A tryptophan near the C-terminal end of the target marks this site, a largely helical surface where hydrophobic side chains lie among charged ones. The target is an Hpt domain-containing protein from an unclassified Paenibacillus, and the binder is a nanobody. All structures and outcomes here come from prediction, not from measurement.

Target sequence: MSEQDHERMQRILSKTKELFLRDAHSRTDVLLTAIALWEQKEVRHQELVDRVYAFAHSLKGLAYTVGCYEVHHLSEQIDSYSIQHSGAWTELSVNELMAQVHELLAELEREWRKAGLVAEGTA

Starting nanobody: DVQLQESGGGLVQAGGSLRLSCAASGSIDSFFYIGWWRQAPGKEREFVARILIGTDKKLADSVKGRFTISIDSAENTLALQMNRLKPEDTAVYYCFAYRGRSYWGQGTQVTVSS

The predicted pose of the binder on its target:
Amino acid sequence: MSEQDHERMQRILSKTKELFLRDAHSRTDVLLTAIALWEQKEVRHQELVDRVYAFAHSLKGLAYTVGCYEVHHLSEQIDSYSIQHSGAWTELSVNELMAQVHELLAELEREWRKAGLVAEGTA
Amino acid sequence: DVQLQESGGGLVQAGGSLRLSCAASGSIDSFFYIGWWRQAPGKEREFVARILIGTDKKLADSVKGRFTISIDSAENTLALQMNRLKPEDTAVYYCFAYRGRSYWGQGTQVTVSS
């Protein structure tokens, strides 16, 4: 692969990563709305879990390709936990899922800060 | 942990204005998500307005053009300016923030008469 081809590939990946992170930003708004409602008992456990699954699943497919490896790992974890869960969701099992969701959101915030999508002075 | 405290609620005539403030014990500029939610008696708590990643503002359709959300970095507060208030805006207004976990304020009552 020539040096020009390598440089072109890096520009494409960088742009794709920016688009990925902006899409994740929009999806995070929907997710935080669901979390807020669930904490106020306005949304049932299963409804929250469905939103969490949709969120993690949407990130899983592209995160690795754009180099967001920890986002990919955490998204896979959440996706697997949701699919493999048997029986009714309880407050305990939802809280175990939410702990992973909070780690994923922290990792996305780190990626947004690195990409310049969040003000650096808030760290 | 973060503590959030709302102020500025009260009774106002329809068509009037109120300004709500939310004071935070940490840096207000550091929140991943910070905003306002409201709950009318017997109804679900609903989204009003938020700032995402310090700069991206969104308002609910029902309040666009009437409400404005902003951060006052000097006073370390989140503000909600509410103009042309209607009786259906009557609710308890809550400050909600997310940074590593969720934080809710205790709420402030807004009552719009007539």
């Amino acid at each position: 692969m020539s040096e020009q081809d390598h440089e072109r590939m890096q520009r494409i990946l960088s742009k794709t990563k920016e688009l990925f992170l902006r899409d994740a930003h929009s999806r995070t708004d929907v997710l935080l709305t669901a979390i807020a409602l669930w904490e106020q008992k306005e949304v049932r456990h299963q409804e929250l879990v469905d939103r969490v699954y949709a969120f993690a699943h949407s990130l899983k497919g592209l995160a690795y390709t754009v180099g967001c490896y920890e986002v990919h790992h955490l998204s896979e974890q959440i996706d697997s936990y949701s699919i493999q869960h048997s029986g009714a969701w309880t407050e305990l099992s939802v809280n175990e899922l939410m702990a992973q969701v909070h780690e994923l959101l922290a990792e996305l915030e780190r990626e947004w800060r690195k990409a310049g999508l969040v003000a650096e002075g808030t760290a | 942990d973060v503590q959030l405290q709302e102020s500025g609620g009260g009774l106002v005539q329809a068509g009037g204005s109120l300004r709500l403030s939310c004071a935070a014990s940490g840096s207000i500029d550091s929140f991943f998500y910070i905003g306002w939610w409201r709950q009318a008696p017997g109804k679900e708590r609903e989204f009003v307005a938020r700032i995402l990643i310090g700069t991206d503002k969104k308002l609910a359709d029902s309040v666009k053009g009437r409400f404005t959300i902003s951060i006052d970095s000097a006073e370390n507060t989140l503000a909600l300016q509410m103009n042309r208030l209607k009786p259906e805006d009557t609710a308890v207004y809550y400050c909600f923030a997310y940074r590593g976990r969720s934080y809710w304020g205790q709420g402030t009552q807004v009552t719009v008469s007539s």

At the start, the binder's F32 (CDR1) and I53 (CDR2) rest against that tryptophan, W112. Binder R50 and K58 form salt bridges with target D29, while binder Y98 (CDR3) meets target L32, H102 and L105. Each mutant is built on, and compared with, the working design, the best nanobody up to that point.

## Mutant 1

S30N/I53L/Y98Q/G100R is predicted to bind far worse. The model cannot place it reliably, so there are no new contacts to read. Y98Q removes a ring that lay against target L32, H102 and L105, a plausible cost, but the four mutations cannot be separated.

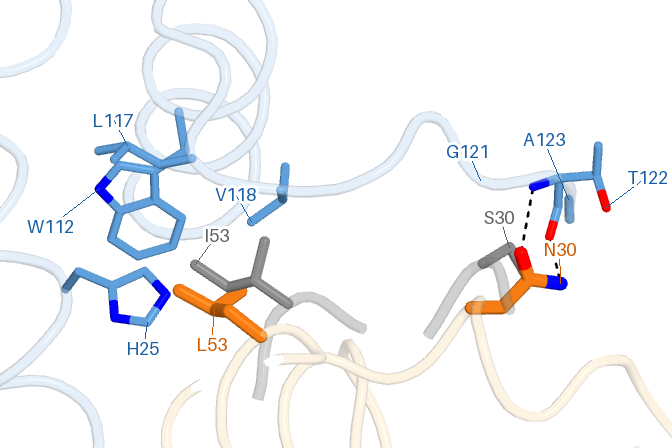
I53L and S30N near target H25, W112 and V118, with old side chains in gray, new ones in orange and target residues in blue. In every panel, a dashed line is a polar contact in that particular model; only those that persist from model to model count as bonds in the text.

## Mutant 2

I53Y comes out far behind in the prediction. The isoleucine sat among target H25, W112 and V118, and with tyrosine no convincing complex forms. This spot probably lacks room for a large aromatic ring.

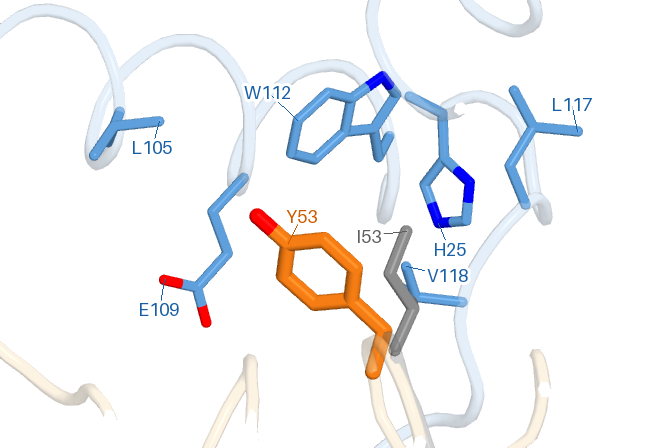
I53Y with target H25, W112, L117 and V118.

## Mutant 3

The predicted effect of S30W/Y33D, both in CDR1, is negative. The new tryptophan reaches the target's terminal A123, and the aspartate still meets target L32, though a carboxylate is a poorer partner for leucine than a ring. Binder F32 also loses target T28. A new salt bridge from binder R99 to target E109 apparently does not compensate, and R99 now lies near the like-charged target R113.

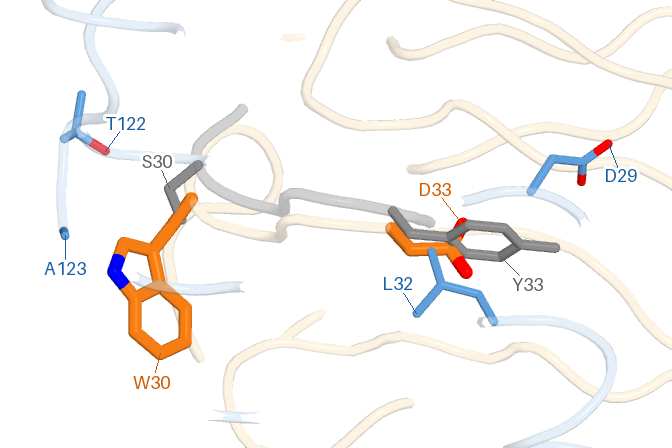
S30W and Y33D with target D29, L32 and A123.

## Mutant 4

F32Y is predicted to be deleterious. Phenylalanine nestled against target T28, L32, L105 and W112; tyrosine keeps W112 but trades the others for E109 and V118. The added hydroxyl seems to draw the ring out of a mostly nonpolar patch.

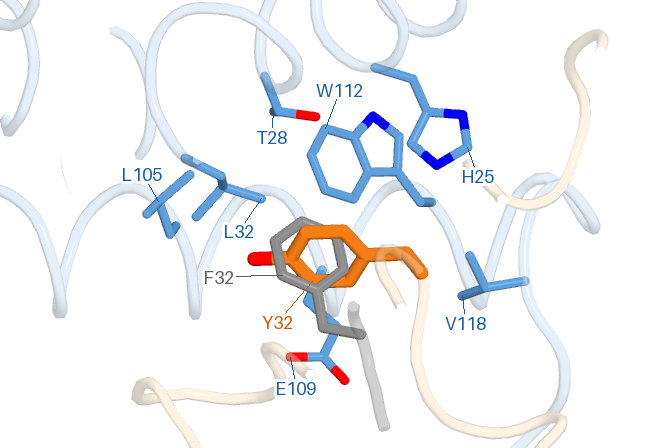
F32Y among target T28, L32, L105, E109 and W112.

## Mutant 5

F32L/R50F/D56I/S102L is less likely to bind, by the model. The nanobody docks differently, with its residue 32 now against target M98 and H102. Three polar links give way to hydrophobic contacts: the salt bridge from binder R50 to target D29, and the hydrogen bonds from binder D56 and S102 to target H25 and E39. Those links may help set the orientation.

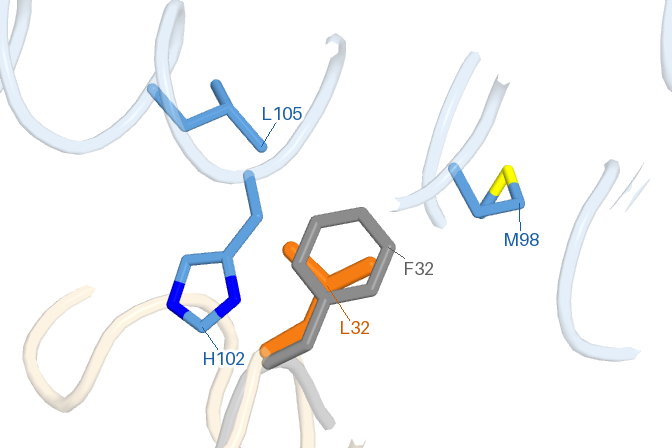
F32L near target M98, H102 and L105, with the old binder superimposed on the new pose.

## Mutant 6

R50E has a strongly negative predicted effect. It replaces the CDR2 arginine that paired with target D29, and the model finds no dependable binding mode. Turning an attraction into a repulsion between two carboxylates is the likely cause.

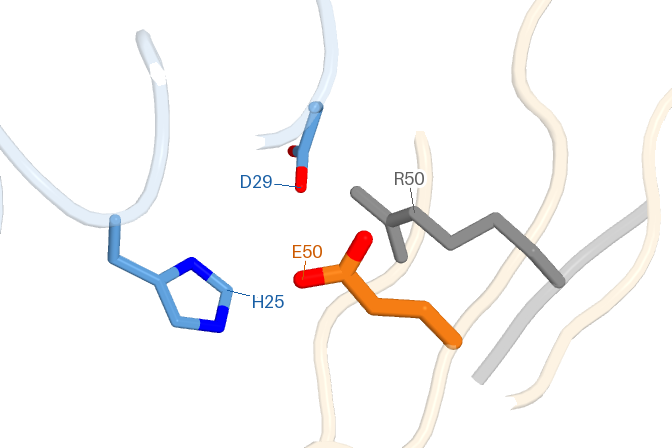
R50E beside target H25 and D29.

## Mutant 7

With F32R/Y33N/I53Q/G100Q, predicted binding is far worse, and the docking is uncertain. Three binder side chains that together covered target L32, L105, W112 and V118 become polar or charged. That probably suits this hydrophobic surface badly, although no single mutation can be blamed.

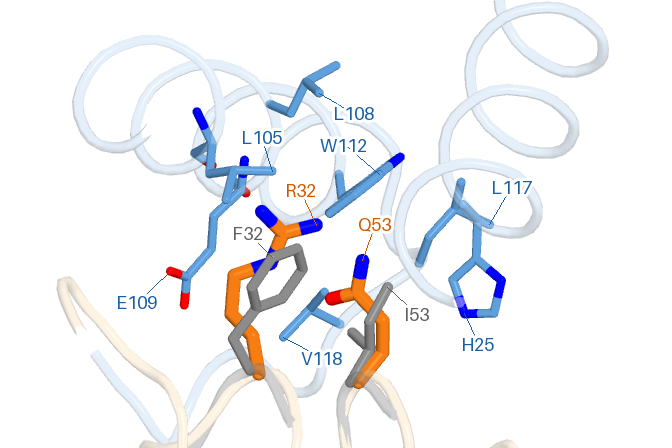
F32R and I53Q near target L105, W112 and V118, with the mutant overlaid on the earlier design's pose.

## Mutant 8

D29R/I53R is much less likely to bind, by the model, which offers no trustworthy pose. The binder's D29 only grazed target T122, whereas its I53 sat against target W112 and V118. A long, charged side chain at 53 is therefore the stronger suspect.

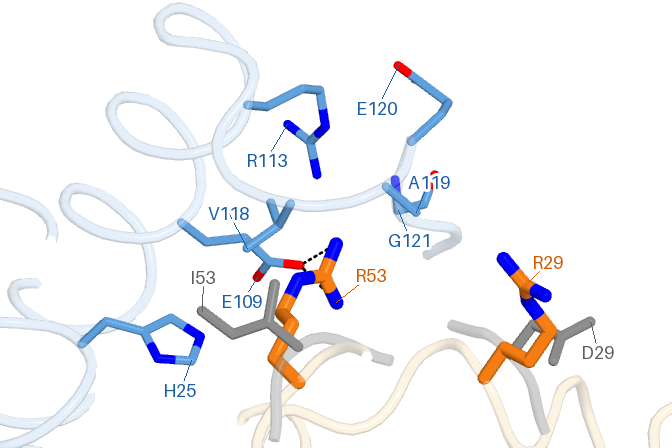
I53R and D29R with target H25, E109, R113 and V118.

## Mutant 9

I53P is predicted to bind better and becomes the working design. Proline only brushes target H25, L117 and V118, but the pose shifts. Binder F32 now lies against target H25 and hydrogen-bonds to it through its backbone, while binder D56 loses its own bond to that histidine. The backbone of binder S30 also bonds to target R113. The benefit seems to come from a compact residue letting CDR1 settle differently.

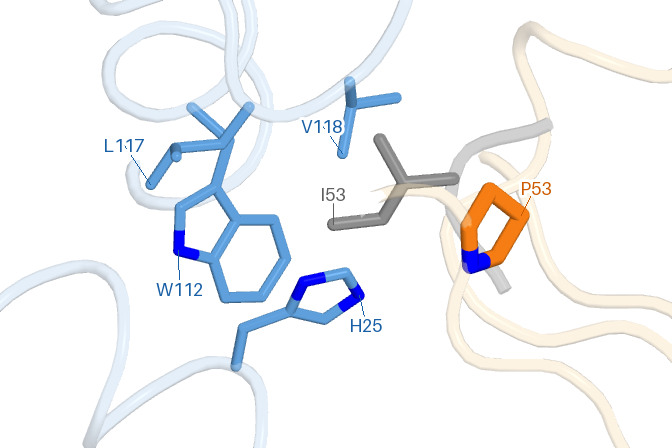
I53P with target H25, W112, L117 and V118.

## Mutant 10

F31Y/F32L/T55Y/S102I falls far behind in the prediction. Binder F32 had spanned a broad patch including target H25, L32, L105 and W112, of which leucine keeps only W112. Binder residues 55 and 102 lose their hydrogen bonds to target H25 and E39. New packing at both positions, and a bond from binder Y55 to the backbone of target R22, apparently fail to cover these losses.

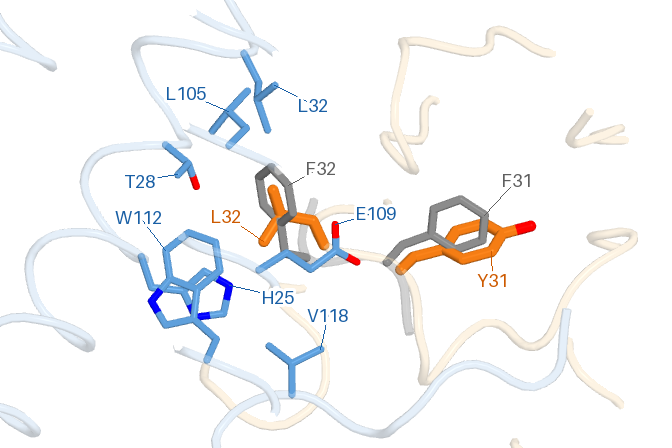
F32L and F31Y with target H25, L32, L105 and W112.

## Mutant 11

T55D/S102A is predicted to be strongly deleterious. Both hydroxyls go, taking their hydrogen bonds to target H25 and E39, and the aspartate finds no lasting partner. CDR1 also loses the backbone bonds to target H25 and R113 that came with I53P. Either mutation, or both, could be responsible.

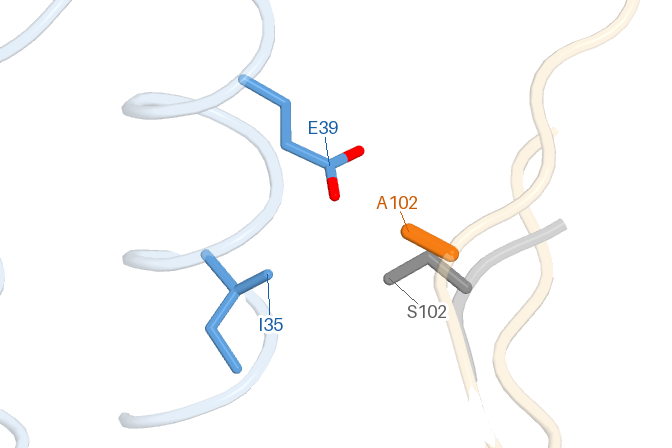
S102A beside target I35 and E39.

## Mutant 12

F32L/G100R is predicted to be neutral, so the working design stays. Leucine covers less than phenylalanine but holds target E109, W112 and V118. In CDR3, arginine keeps the glycine's backbone hydrogen bond to target E109 without adding a salt bridge. Both look tolerated, though opposing effects could be cancelling.

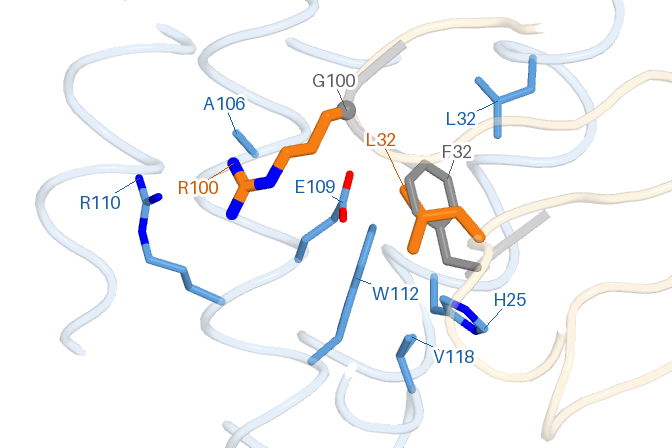
F32L and G100R with target E109, R110, W112 and V118.

## Mutant 13

For S27D/F32Y, the predicted effect is large and negative. The aspartate lies against G121 in the target's tail. Tyrosine again gives up target T28 and L105, and binder G100 loses its bond to target E109. Together with mutant 4, this suggests that a hydroxyl on the ring fits poorly.

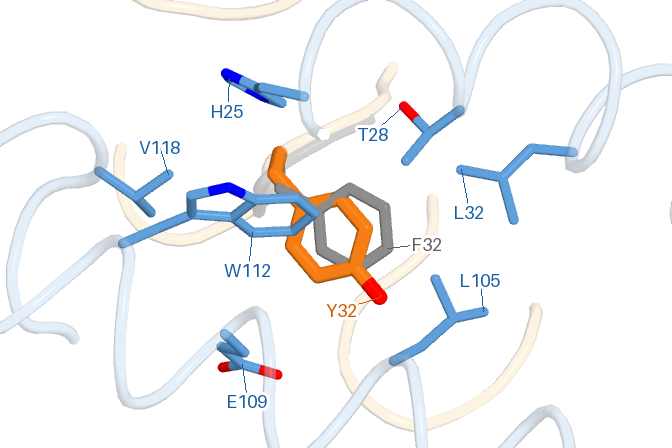
F32Y with target H25, T28, L105 and W112.

## Mutant 14

F31V/T55H is predicted to bind much worse. Binder residue 31 skims target V118 both before and after. Histidine at 55 drops the threonine's hydrogen bond to target H25 and only grazes target T122, while binder F32 stops packing against the same H25. A looser hold on that target histidine may explain the result.

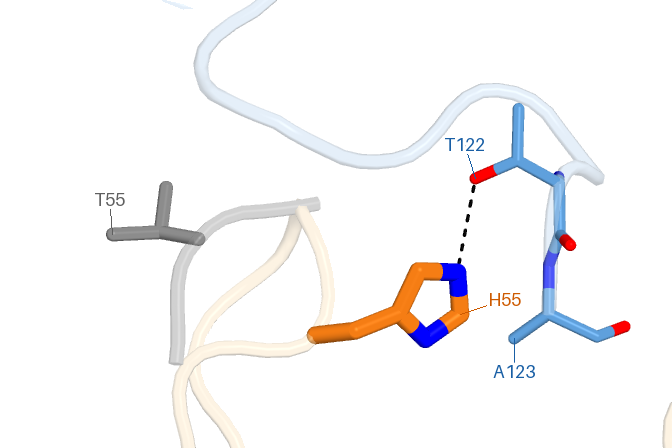
T55H near target T122 and A123, with the old binder superimposed on the new pose.

## Mutant 15

The prediction puts R50L/F96D far behind, with no reliable placement on the target. Leucine cannot keep the salt bridge to target D29, and aspartate puts a charge where a CDR3 ring covered target L32 and A36. Either loss could be costly.

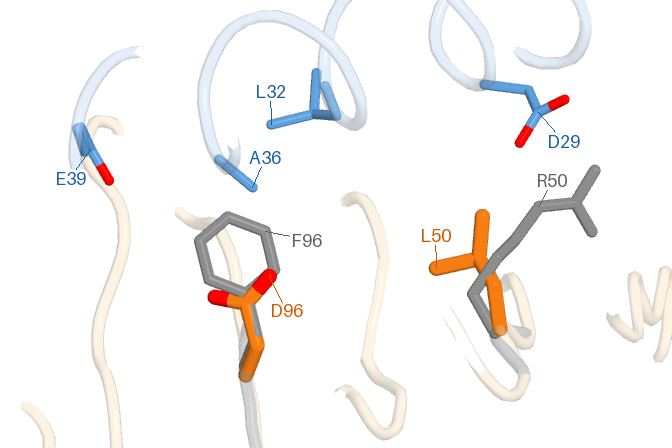
F96D and R50L near target D29, L32 and A36, with the mutant overlaid on the earlier design's pose.

## Mutant 16

S30D makes binding much less likely, by the model. An aspartate might be expected to pair with target R113, but it hardly reaches it, and the serine's backbone bond to that arginine disappears. The pose shifts and binder F32 lets go of target H25, suggesting that the mutation unsettles the placement of CDR1.

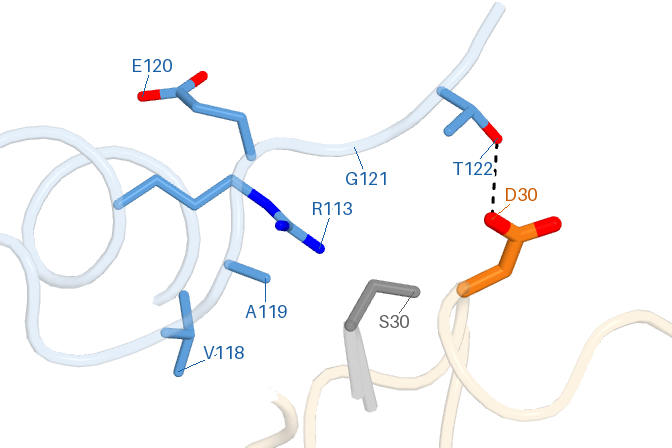
S30D with target R113, E120 and T122.

## Mutant 17

F32L/P53V/G100R/R101G comes out ahead in the prediction, and all four mutations enter the working design. In a shifted pose, the leucine fits against target L32, L105, E109 and W112, and the valine makes firmer contact than proline did, on target W112 and V118. Binder R100 forms a salt bridge with target E103, despite the nearby positive charge of target R110.

R101G removes a side chain that had no stable partner and may make CDR3 more flexible. Since F32L/G100R was neutral, the gain appears to need P53V, R101G or both.

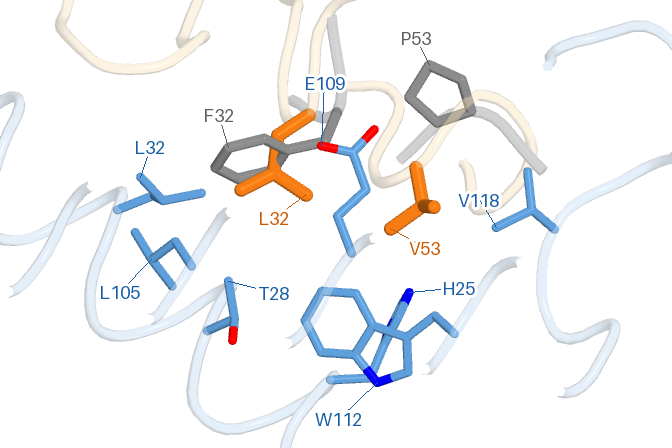
F32L and P53V with target L32, L105, W112 and V118, with the old binder superimposed on the new pose.

## Mutant 18

F31L/T55D is predicted to be beneficial and is carried forward. The leucine only brushes target R113, and the aspartate exchanges threonine's packing on target V118 and A119 for a light touch on A119, so their own contacts do not explain the result. The gains lie elsewhere: the backbones of binder D29 and V53 bond to target R113 and H25, respectively, and binder R99 pairs with target E109. Unlike in mutant 11, binder T55 has no bond to target H25 to lose, which may be why T55D is acceptable here.

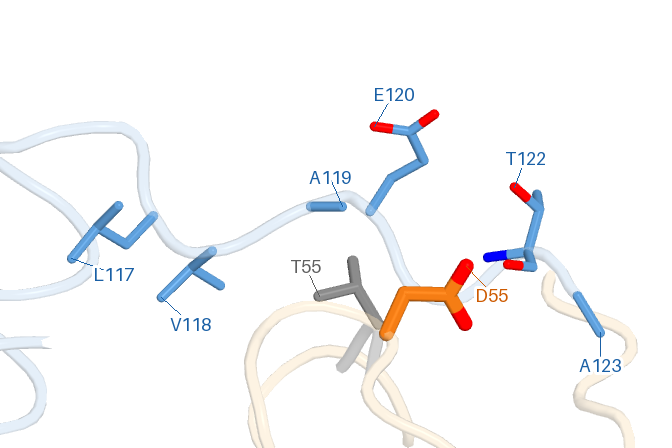
T55D with target V118, A119 and E120.

## The resulting design

The best design overall is mutant 18, which carries F31L/F32L/I53V/T55D/G100R/R101G relative to the start. It is predicted to bind far better than the starting nanobody, and its interface is modelled with confidence.

Final sequence: DVQLQESGGGLVQAGGSLRLSCAASGSIDSLLYIGWWRQAPGKEREFVARILVGDDKKLADSVKGRFTISIDSAENTLALQMNRLKPEDTAVYYCFAYRRGSYWGQGTQVTVSS

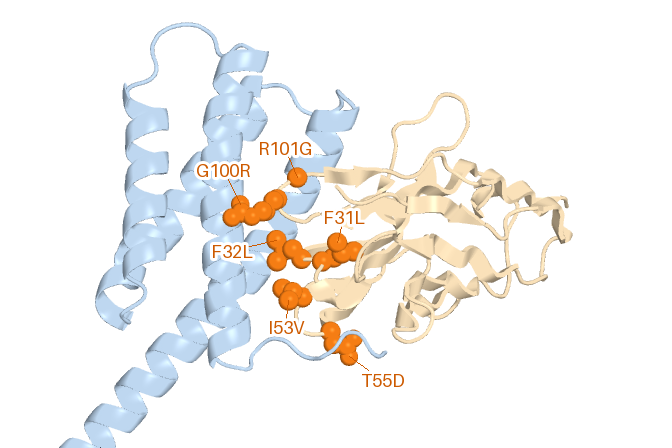
The whole final complex, with the target in pale blue, the binder in pale orange and side chains that differ from the start as orange spheres.

## What this target wants

The predictions favor nonpolar side chains over the target's L32, L105 and W112. Binder position 32 takes phenylalanine or, with suitable neighbors, leucine, and position 53 does best with a compact proline or valine. The binder's aromatic Y33, F96 and Y98 extend this cover, while framework W37 and W104, never varied, lie around target A36.

Around that core, the predictions favor positive charges facing the target's acids: binder R50 and K58 at target D29, binder R99 at target E109, and binder R100 at target E103. Only R50 is tested by a single mutation. Every working design also keeps the hydrogen bond from binder S102 to target E39, and backbone bonds to target H25 and R113 accompany two of the gains.

The model disfavors tyrosine at binder positions 32 and 53, glutamate at 50 and aspartate at 30, each tested alone. Combined mutations also argue against polar or charged replacements in the hydrophobic core. Binder positions 31 and 55 appear to depend on context, so a mutation that fares badly there in one combination can be worth retesting once the pose has moved.